The target was the lipoprotein LpqB beta-propeller domain-containing protein from Nitrospirota.

Target sequence: MVHCRGRWSSAVILVFTGCLLSTCSSVPPVNPSSVTLSPDQQALEITSGDPAIPDRFTLKHLPTESAIAPGLYFRAKRFGLVQVSPDGRLAAFSTVDHHTLVGLLDLATMATREIDVLTEGEVLTFHWAPDSHLLVYDYLPANGYHRVRGYDVQSGERLVVPRTEHRASIHLTFEQWGSQPREVIVGMKEQHSDEPRTITVNLIASTQLAPLPKPRQ

Starting binder sequence: MVEHYRRLYPQIQRLYRHVQRLAKSQGGKLWKEIVDQLREELNFLIEYLEDLESQKGPETEEERKERERLIKQMKALIKKIKAYIDSLPQ

Predicted starting complex, target first:
Amino acid sequence: MVHCRGRWSSAVILVFTGCLLSTCSSVPPVNPSSVTLSPDQQALEITSGDPAIPDRFTLKHLPTESAIAPGLYFRAKRFGLVQVSPDGRLAAFSTVDHHTLVGLLDLATMATREIDVLTEGEVLTFHWAPDSHLLVYDYLPANGYHRVRGYDVQSGERLVVPRTEHRASIHLTFEQWGSQPREVIVGMKEQHSDEPRTITVNLIASTQLAPLPKPRQ
Amino acid sequence: MVEHYRRLYPQIQRLYRHVQRLAKSQGGKLWKEIVDQLREELNFLIEYLEDLESQKGPETEEERKERERLIKQMKALIKKIKAYIDSLPQ
Repeated sequence: MVHCRGRWSSAVILVFTGCLLSTCSSVPPVNPSSVTLSPDQQALEITSGDPAIPDRFTLKHLPTESAIAPGLYFRAKRFGLVQVSPDGRLAAFSTVDHHTLVGLLDLATMATREIDVLTEGEVLTFHWAPDSHLLVYDYLPANGYHRVRGYDVQSGERLVVPRTEHRASIHLTFEQWGSQPREVIVGMKEQHSDEPRTITVNLIASTQLAPLPKPRQ
Repeated sequence: MVEHYRRLYPQIQRLYRHVQRLAKSQGGKLWKEIVDQLREELNFLIEYLEDLESQKGPETEEERKERERLIKQMKALIKKIKAYIDSLPQ
């Protein structure tokens, strides 16, 4: 991704919109953050170069009530997975046990955003697109069949594999990113066949899952 | 052939138990987001059963009887799950 297109035109004054540079994927933080799970999985351990950024994010910082499904409460026992976006700005994370929270942590502000709630499910993997604008995650719902969902960080759209592509499929897994913006290669394992297959599809906005508010710029 | 039906039935049972536990934990109500997720999961199971039923293959008489019993049981359970979800306030 080219990080700066065209001109910063100093005179344009309106100047205080970081947008003049931000859409060029303004340079990552000077010291890109890394995030790992603590040994007891009670915290995300954050390494940055900025002393103003906390070095830990604990379960106590998490919301207790789902914003997507008000009245449903998280009782997270530990963090499950974490993966930092390629540009170093966001950490996708999940919690484990009863009403899994799937969220994004903004590593500059330490603000969190709920992007999914899984009832008695868990996240199996996170997959960031190279441009850091799309996140795909494999998850295991309570019925035991692997599923794939995505999230567009810029639009807030929640993404799915088109129903027409996997009506007969019971297990879906992300395999790799395709050549087009929302294109993915998805593994399909049908229950009545031991022969795994792959399909190349474009993720589409879900008609059942409403878009989420865009993250703050 | 029958083995695929034997594997599918417990998965449908698991979904039913999950829906029941979740609804009870929420006072008998489920938010639209959750209801939509559960319906999607049920629809995948329905489609899988339909795919299995469209297939033909050799089987013993005992396997045929078991397959037919499992299909009947699974269809009844699917109907029960659908009715249960549809009965929940949102």

All structures and effects on binding came from a predictive model, and none was measured.

## Design 1: p.Leu15Lys

Leu15, in the binder's first helix, only grazed the target's Asn143. With lysine there, predicted binding was weaker, and the starting sequence remained the working design. The model could not place the variant with confidence, but a positive charge may be unwelcome beside this uncharged stretch of target loop.

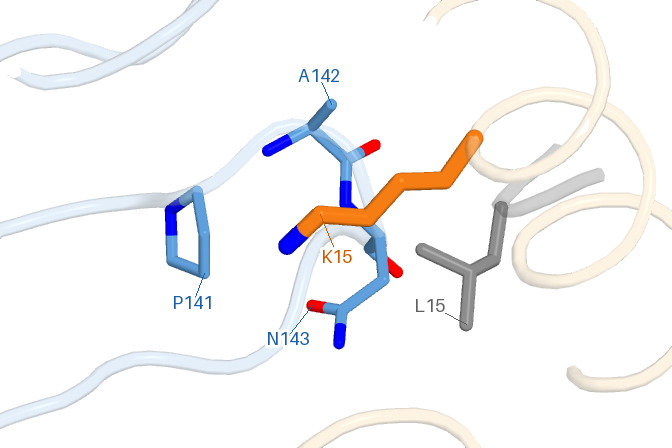
The p.Leu15Lys substitution laid onto the earlier pose, with the old side chain gray, the new one orange, and target residues Pro141, Ala142 and Asn143 blue. Throughout, dashed lines are the polar contacts of just the one model drawn; some don't hold up in repeat predictions, and the text doesn't count them.

## Design 2: p.Glu41Phe

In the binder's second helix, Glu41 rested against target Pro141 and Asn143. Replacing it with phenylalanine was computed to be unfavorable, so glutamate stayed. No reliable pose emerged, though a rigid, nonpolar ring could be a poor partner for the asparagine and the nearby backbone.

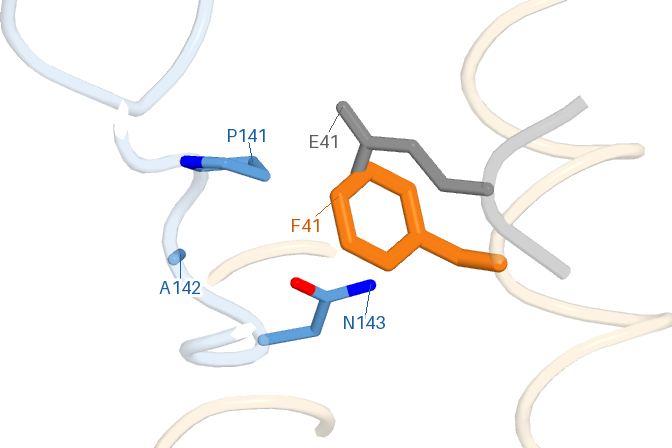
The p.Glu41Phe substitution beside target Pro141, Ala142 and Asn143.

## Design 3: p.Leu15Phe

Binder Leu15, with its glancing contact to target Asn143, next became phenylalanine. This variant came out ahead in the prediction and became the working design. The ring packed against Asn143, probably filling space that leucine could not reach. Elsewhere, binder Trp31 met target Leu72, and hydrogen bonds formed from the binder's Glu41 backbone to target Asn143 and from binder Asp51 to target Gln191.

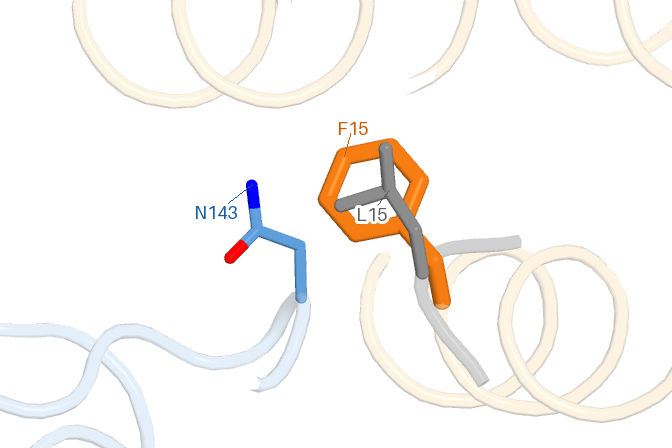
The p.Leu15Phe substitution next to target Asn143.

## Design 4: p.Tyr48His

Tyr48, on the binder's second helix, lay against target Tyr145 and Gln191. The histidine variant was far less likely to bind, by the model, and was dropped. It had no dependable pose to inspect. In this particular binder, the packing of the larger tyrosine ring may have been hard to spare.

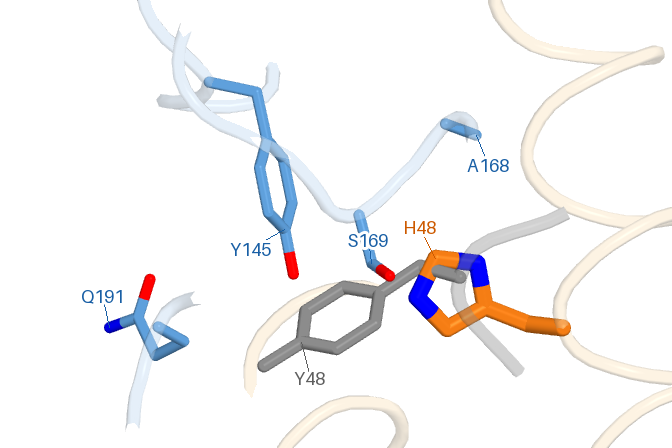
The p.Tyr48His substitution among target Tyr145, Ala168, Ser169 and Gln191.

## Design 5: p.Trp31Pro and p.Phe44Glu

Trp31, in the binder loop between the first two helices, covered target Ala69 through Leu72 and hydrogen-bonded to the Pro70 backbone. Binder Phe44, in the second helix, leaned on target Arg147, Arg163 and His166. With both replaced, the binder was predicted to bind far more tightly, and the pair was carried forward.

The binder shifted on the target. Its Pro31 sat against target Ala69, Gly71 and Leu72, while its Glu44 formed a salt bridge with target Arg147, hydrogen-bonded to Asn143 and contacted Tyr145 and Ala168. Binder Gln11 gained hydrogen bonds to the target's Asn143 backbone and Gln191, and binder Glu33 escaped the like charge of target Asp116. Some contacts disappeared, including the salt bridge from binder Glu47 to target Arg163.

A carboxylate plausibly suited the arginine-bearing patch better than a phenyl ring, and proline may have stiffened the loop. Because the substitutions came together, neither can be given the credit from this comparison.

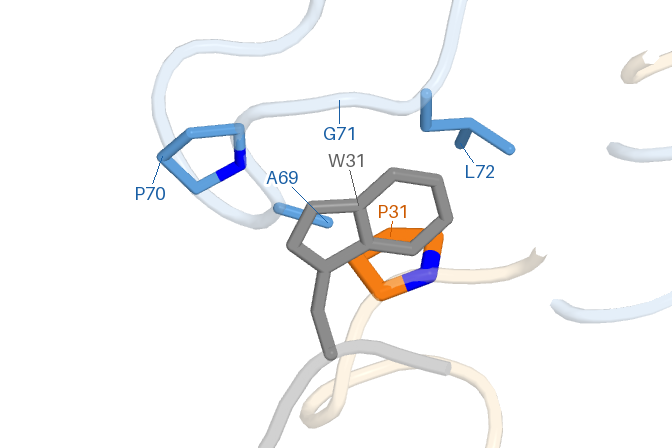
The p.Trp31Pro substitution against target Ala69, Pro70, Gly71 and Leu72.

## Design 6: p.Tyr48His

In the shifted pose, binder Tyr48 touched target Ser169 and Gln191. Predicted binding was stronger with histidine, which joined the working design. His48 hydrogen-bonded to target Tyr145 and packed against it and Ser169. Binder Glu47 regained its salt bridge to target Arg163, although both it and binder Gln11 gave up some hydrogen bonding.

The same substitution had fallen far behind in design 4. The new pose probably put the smaller, polar ring where it could bond to the target tyrosine, a reminder that a substitution's effect depends on its surroundings.

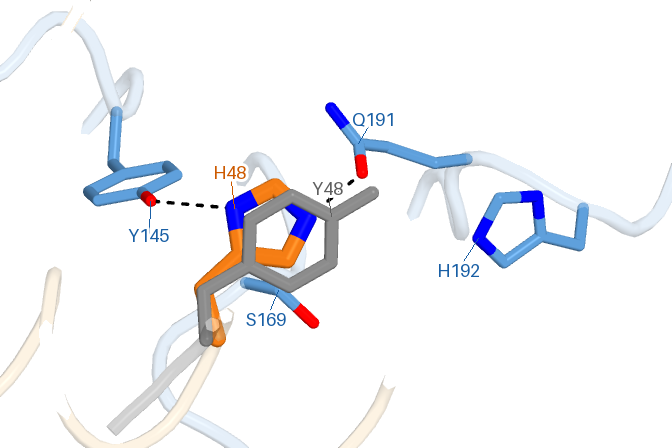
The p.Tyr48His substitution with target Tyr145, Ser169, Gln191 and His192.

## Design 7: p.Glu41Met

Binder Glu41 now held target Asn143 through packing and through hydrogen bonds involving each residue's backbone. Methionine was computed to be strongly unfavorable and was not kept. The model found no convincing pose. As phenylalanine had also fallen behind here, the site likely needs a polar side chain that accepts hydrogen bonds well.

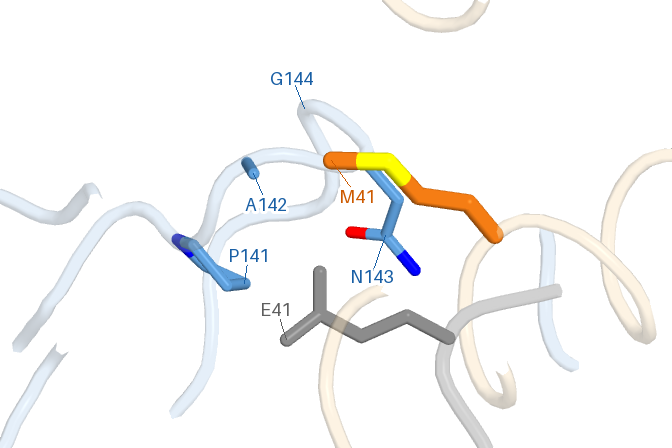
The p.Glu41Met substitution laid onto the earlier pose, near target Pro141, Ala142, Asn143 and Gly144.

## Design 8: p.Leu22Tyr

Leu22, in the binder's first helix, nestled against target His99 and Thr119. The tyrosine variant was predicted to bind much more weakly, and leucine was retained. Without a trustworthy pose the reason is uncertain, but the long aromatic side chain may have lacked room.

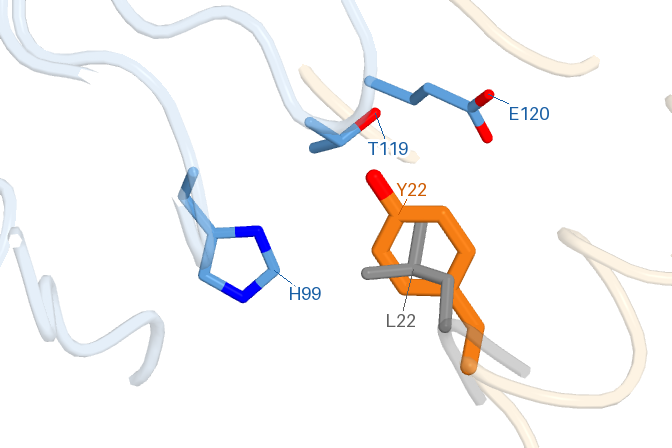
The p.Leu22Tyr substitution laid onto the earlier pose, near target His99, Thr119 and Glu120.

## Design 9: p.Glu44Ile

Binder Glu44 paired with target Arg147, hydrogen-bonded to Asn143 and lay against Tyr145 and Ala168. Isoleucine came out far behind in the prediction and was discarded. It preserved the packing but lost the polar interactions, and the pose moved, taking binder Gln11 off target Asn143 and Tyr145. This suggests that the carboxylate was what mattered most at position 44.

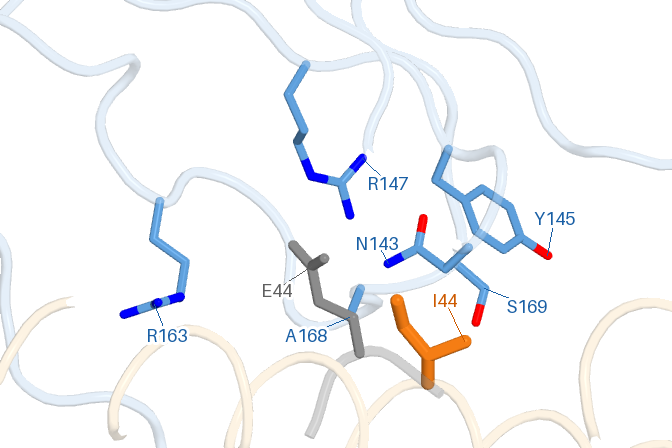
The p.Glu44Ile substitution among target Asn143, Tyr145, Arg147, Arg163, Ala168 and Ser169.

## Design 10: p.Arg7Asp

Arg7, early in the binder's first helix, had no persistent contact with the target. With aspartate the binder was more likely to bind, by the model, and this became the working design. Asp7 touched and hydrogen-bonded to target His192. Binder Glu47 gained a hydrogen bond to the target's Ala168 backbone, and target Thr119 exchanged packing with binder His18 for packing with Glu41. The benefit may have come as much from removing a long, positive side chain as from any new contact.

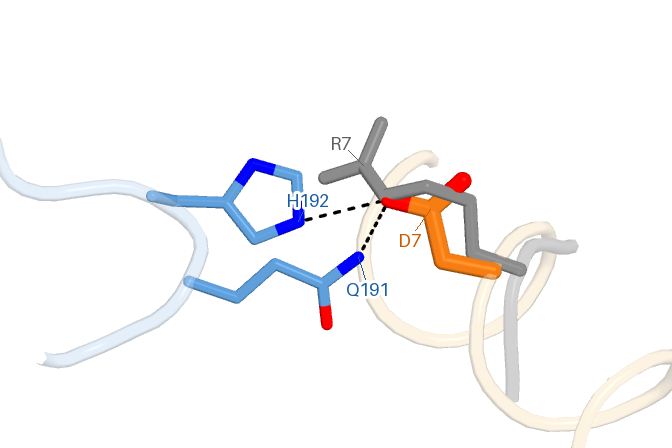
The p.Arg7Asp substitution beside target Gln191 and His192.

## Design 11: p.Asp7Leu

Leucine replaced binder Asp7, the hydrogen-bonding partner of target His192. Predicted binding was about the same, and aspartate stayed. Leu7 merely brushed target Gln191, so the hydrogen bond appeared dispensable, which points to the loss of arginine as the source of the previous gain.

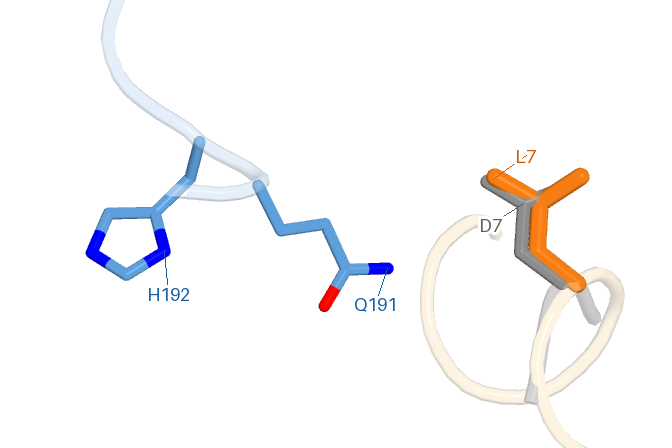
The p.Asp7Leu substitution near target Gln191 and His192.

## Design 12: p.Ser25His and p.Leu38Tyr

Ser25, in the binder's first helix, touched target His98 and hydrogen-bonded through its backbone to target Arg75. Binder Leu38, in the second helix, contacted target Thr119. The double substitution came out roughly level in the prediction and was not adopted. His25 lay against target Arg75 and His98 without the hydrogen bond, and Tyr38 still met Thr119. The larger residues seemed to trade similar contacts, though opposing effects could have canceled.

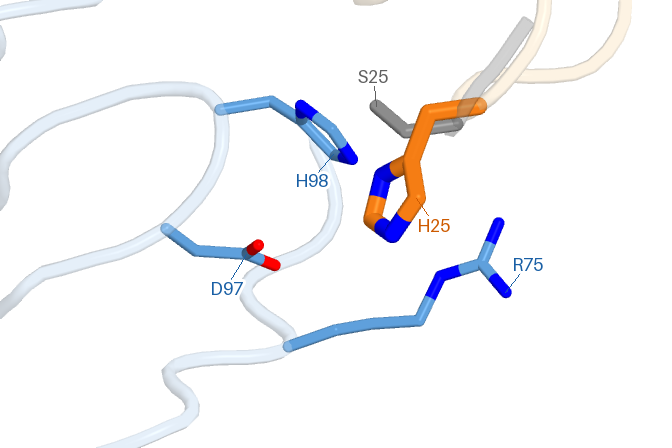
The p.Ser25His substitution with target Arg75, Asp97 and His98.

## Design 13: p.Glu50Lys

Glu50, in the binder's second helix, only skimmed target Pro215. Reversing its charge was computed to be essentially neutral, leaving the working design as it was. Lys50 found no lasting partner, as might be expected at the edge of the interface. Binder Glu47 lost its bonds to target Arg167 and the Ala168 backbone at no evident cost.

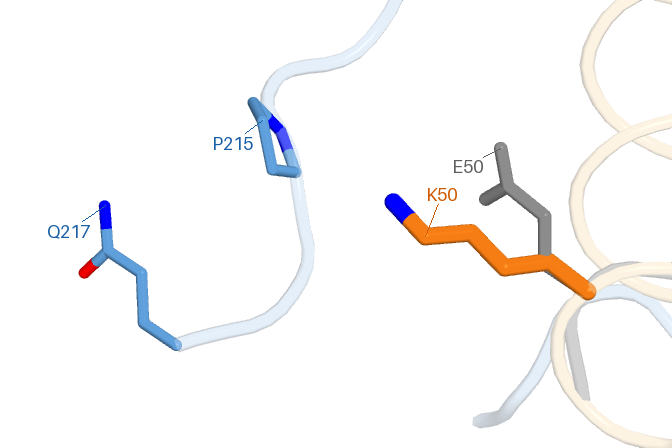
The p.Glu50Lys substitution near target Pro215 and Gln217.

## Design 14: p.Gln11Phe

From the binder's first helix, Gln11 hydrogen-bonded to the backbone of target Asn143 and rested on Tyr145. The phenylalanine variant was predicted to bind more weakly and was set aside. Its ring made only fleeting contact with target Asn143 and Gln191. Losing the amide's hydrogen bond, with little packing in return, probably explains the decline.

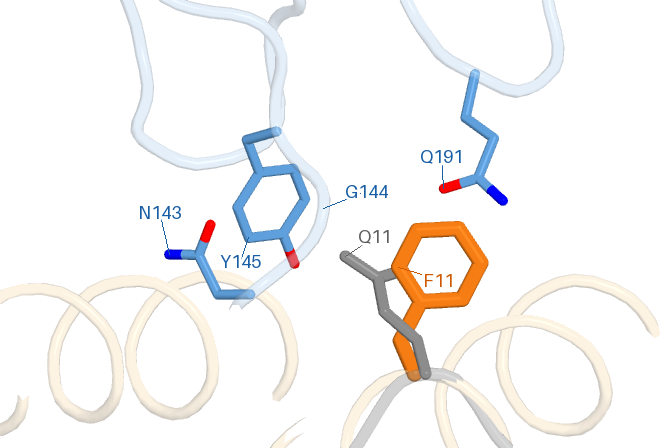
The p.Gln11Phe substitution beside target Asn143, Gly144, Tyr145 and Gln191.

## Design 15: p.Glu3Asp and p.Arg21Leu

Both positions lay in the binder's first helix, where Glu3 scarcely reached target His192 and Arg21 formed a salt bridge with target Glu120. The variant was about as likely to bind, by the model, and neither substitution was kept. Asp3 remained marginal, while Leu21 settled against target His98. That packing may have offset the lost salt bridge, or the bridge may have contributed little.

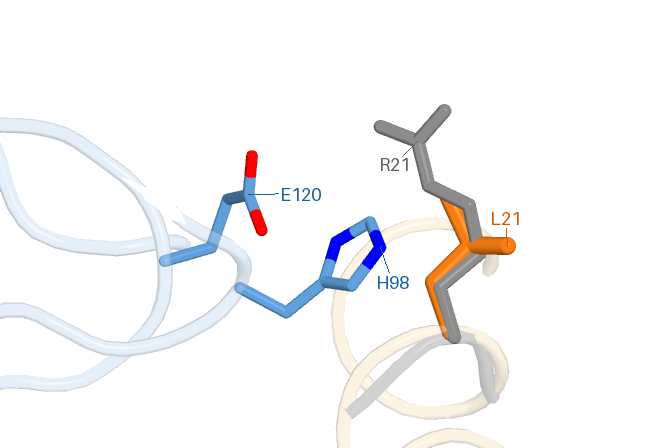
The p.Arg21Leu substitution with target His98 and Glu120.

## Design 16: p.Asp7Ser

Binder Asp7, which packed against and hydrogen-bonded to target His192, was changed to serine. Predicted binding hardly changed, and the working design kept aspartate. Ser7 maintained a hydrogen bond to the same histidine. Together with the leucine result, this suggests that position 7 did not need a negative charge.

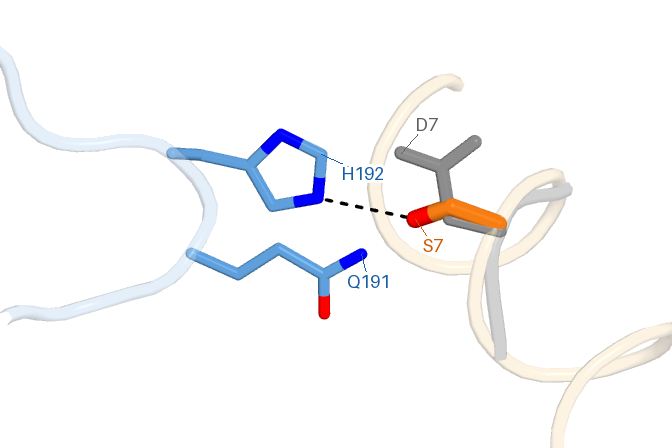
The p.Asp7Ser substitution next to target Gln191 and His192.

## The final design

Design 10 was the best overall, carrying p.Arg7Asp, p.Leu15Phe, p.Trp31Pro, p.Phe44Glu and p.Tyr48His. It was predicted to bind far more tightly than the starting binder, and its interface was modelled with confidence.

Final binder sequence: MVEHYRDLYPQIQRFYRHVQRLAKSQGGKLPKEIVDQLREELNELIEHLEDLESQKGPETEEERKERERLIKQMKALIKKIKAYIDSLPQ

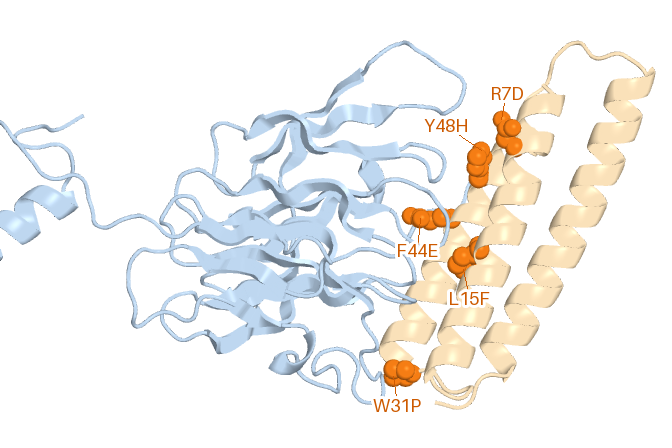
The whole final complex, with the target pale blue, the binder pale orange and the side chains that differ from the start as orange spheres.

## What the target wants

The predictions favor a binder whose first two helices meet the target's Ala142 to Tyr145 loop with well-placed polar groups. On the binder, that means glutamate at 41 for the loop backbone, glutamate at 44 for target Asn143 and Arg147, and glutamine at 11 for the Asn143 backbone. Hydrophobic replacements for these residues all came out behind.

Around this center, the model prefers phenylalanine at binder position 15 and leucine over tyrosine at 22. Proline at 31 was favored together with Glu44, and histidine at 48 only once that pair was present. Lysine at 15 and arginine at 7 are best avoided, although aspartate, serine and leucine served about equally at 7. Binder positions 3, 21, 25, 38 and 50 tolerated the substitutions tried, mostly in pairs, and appear to leave more freedom.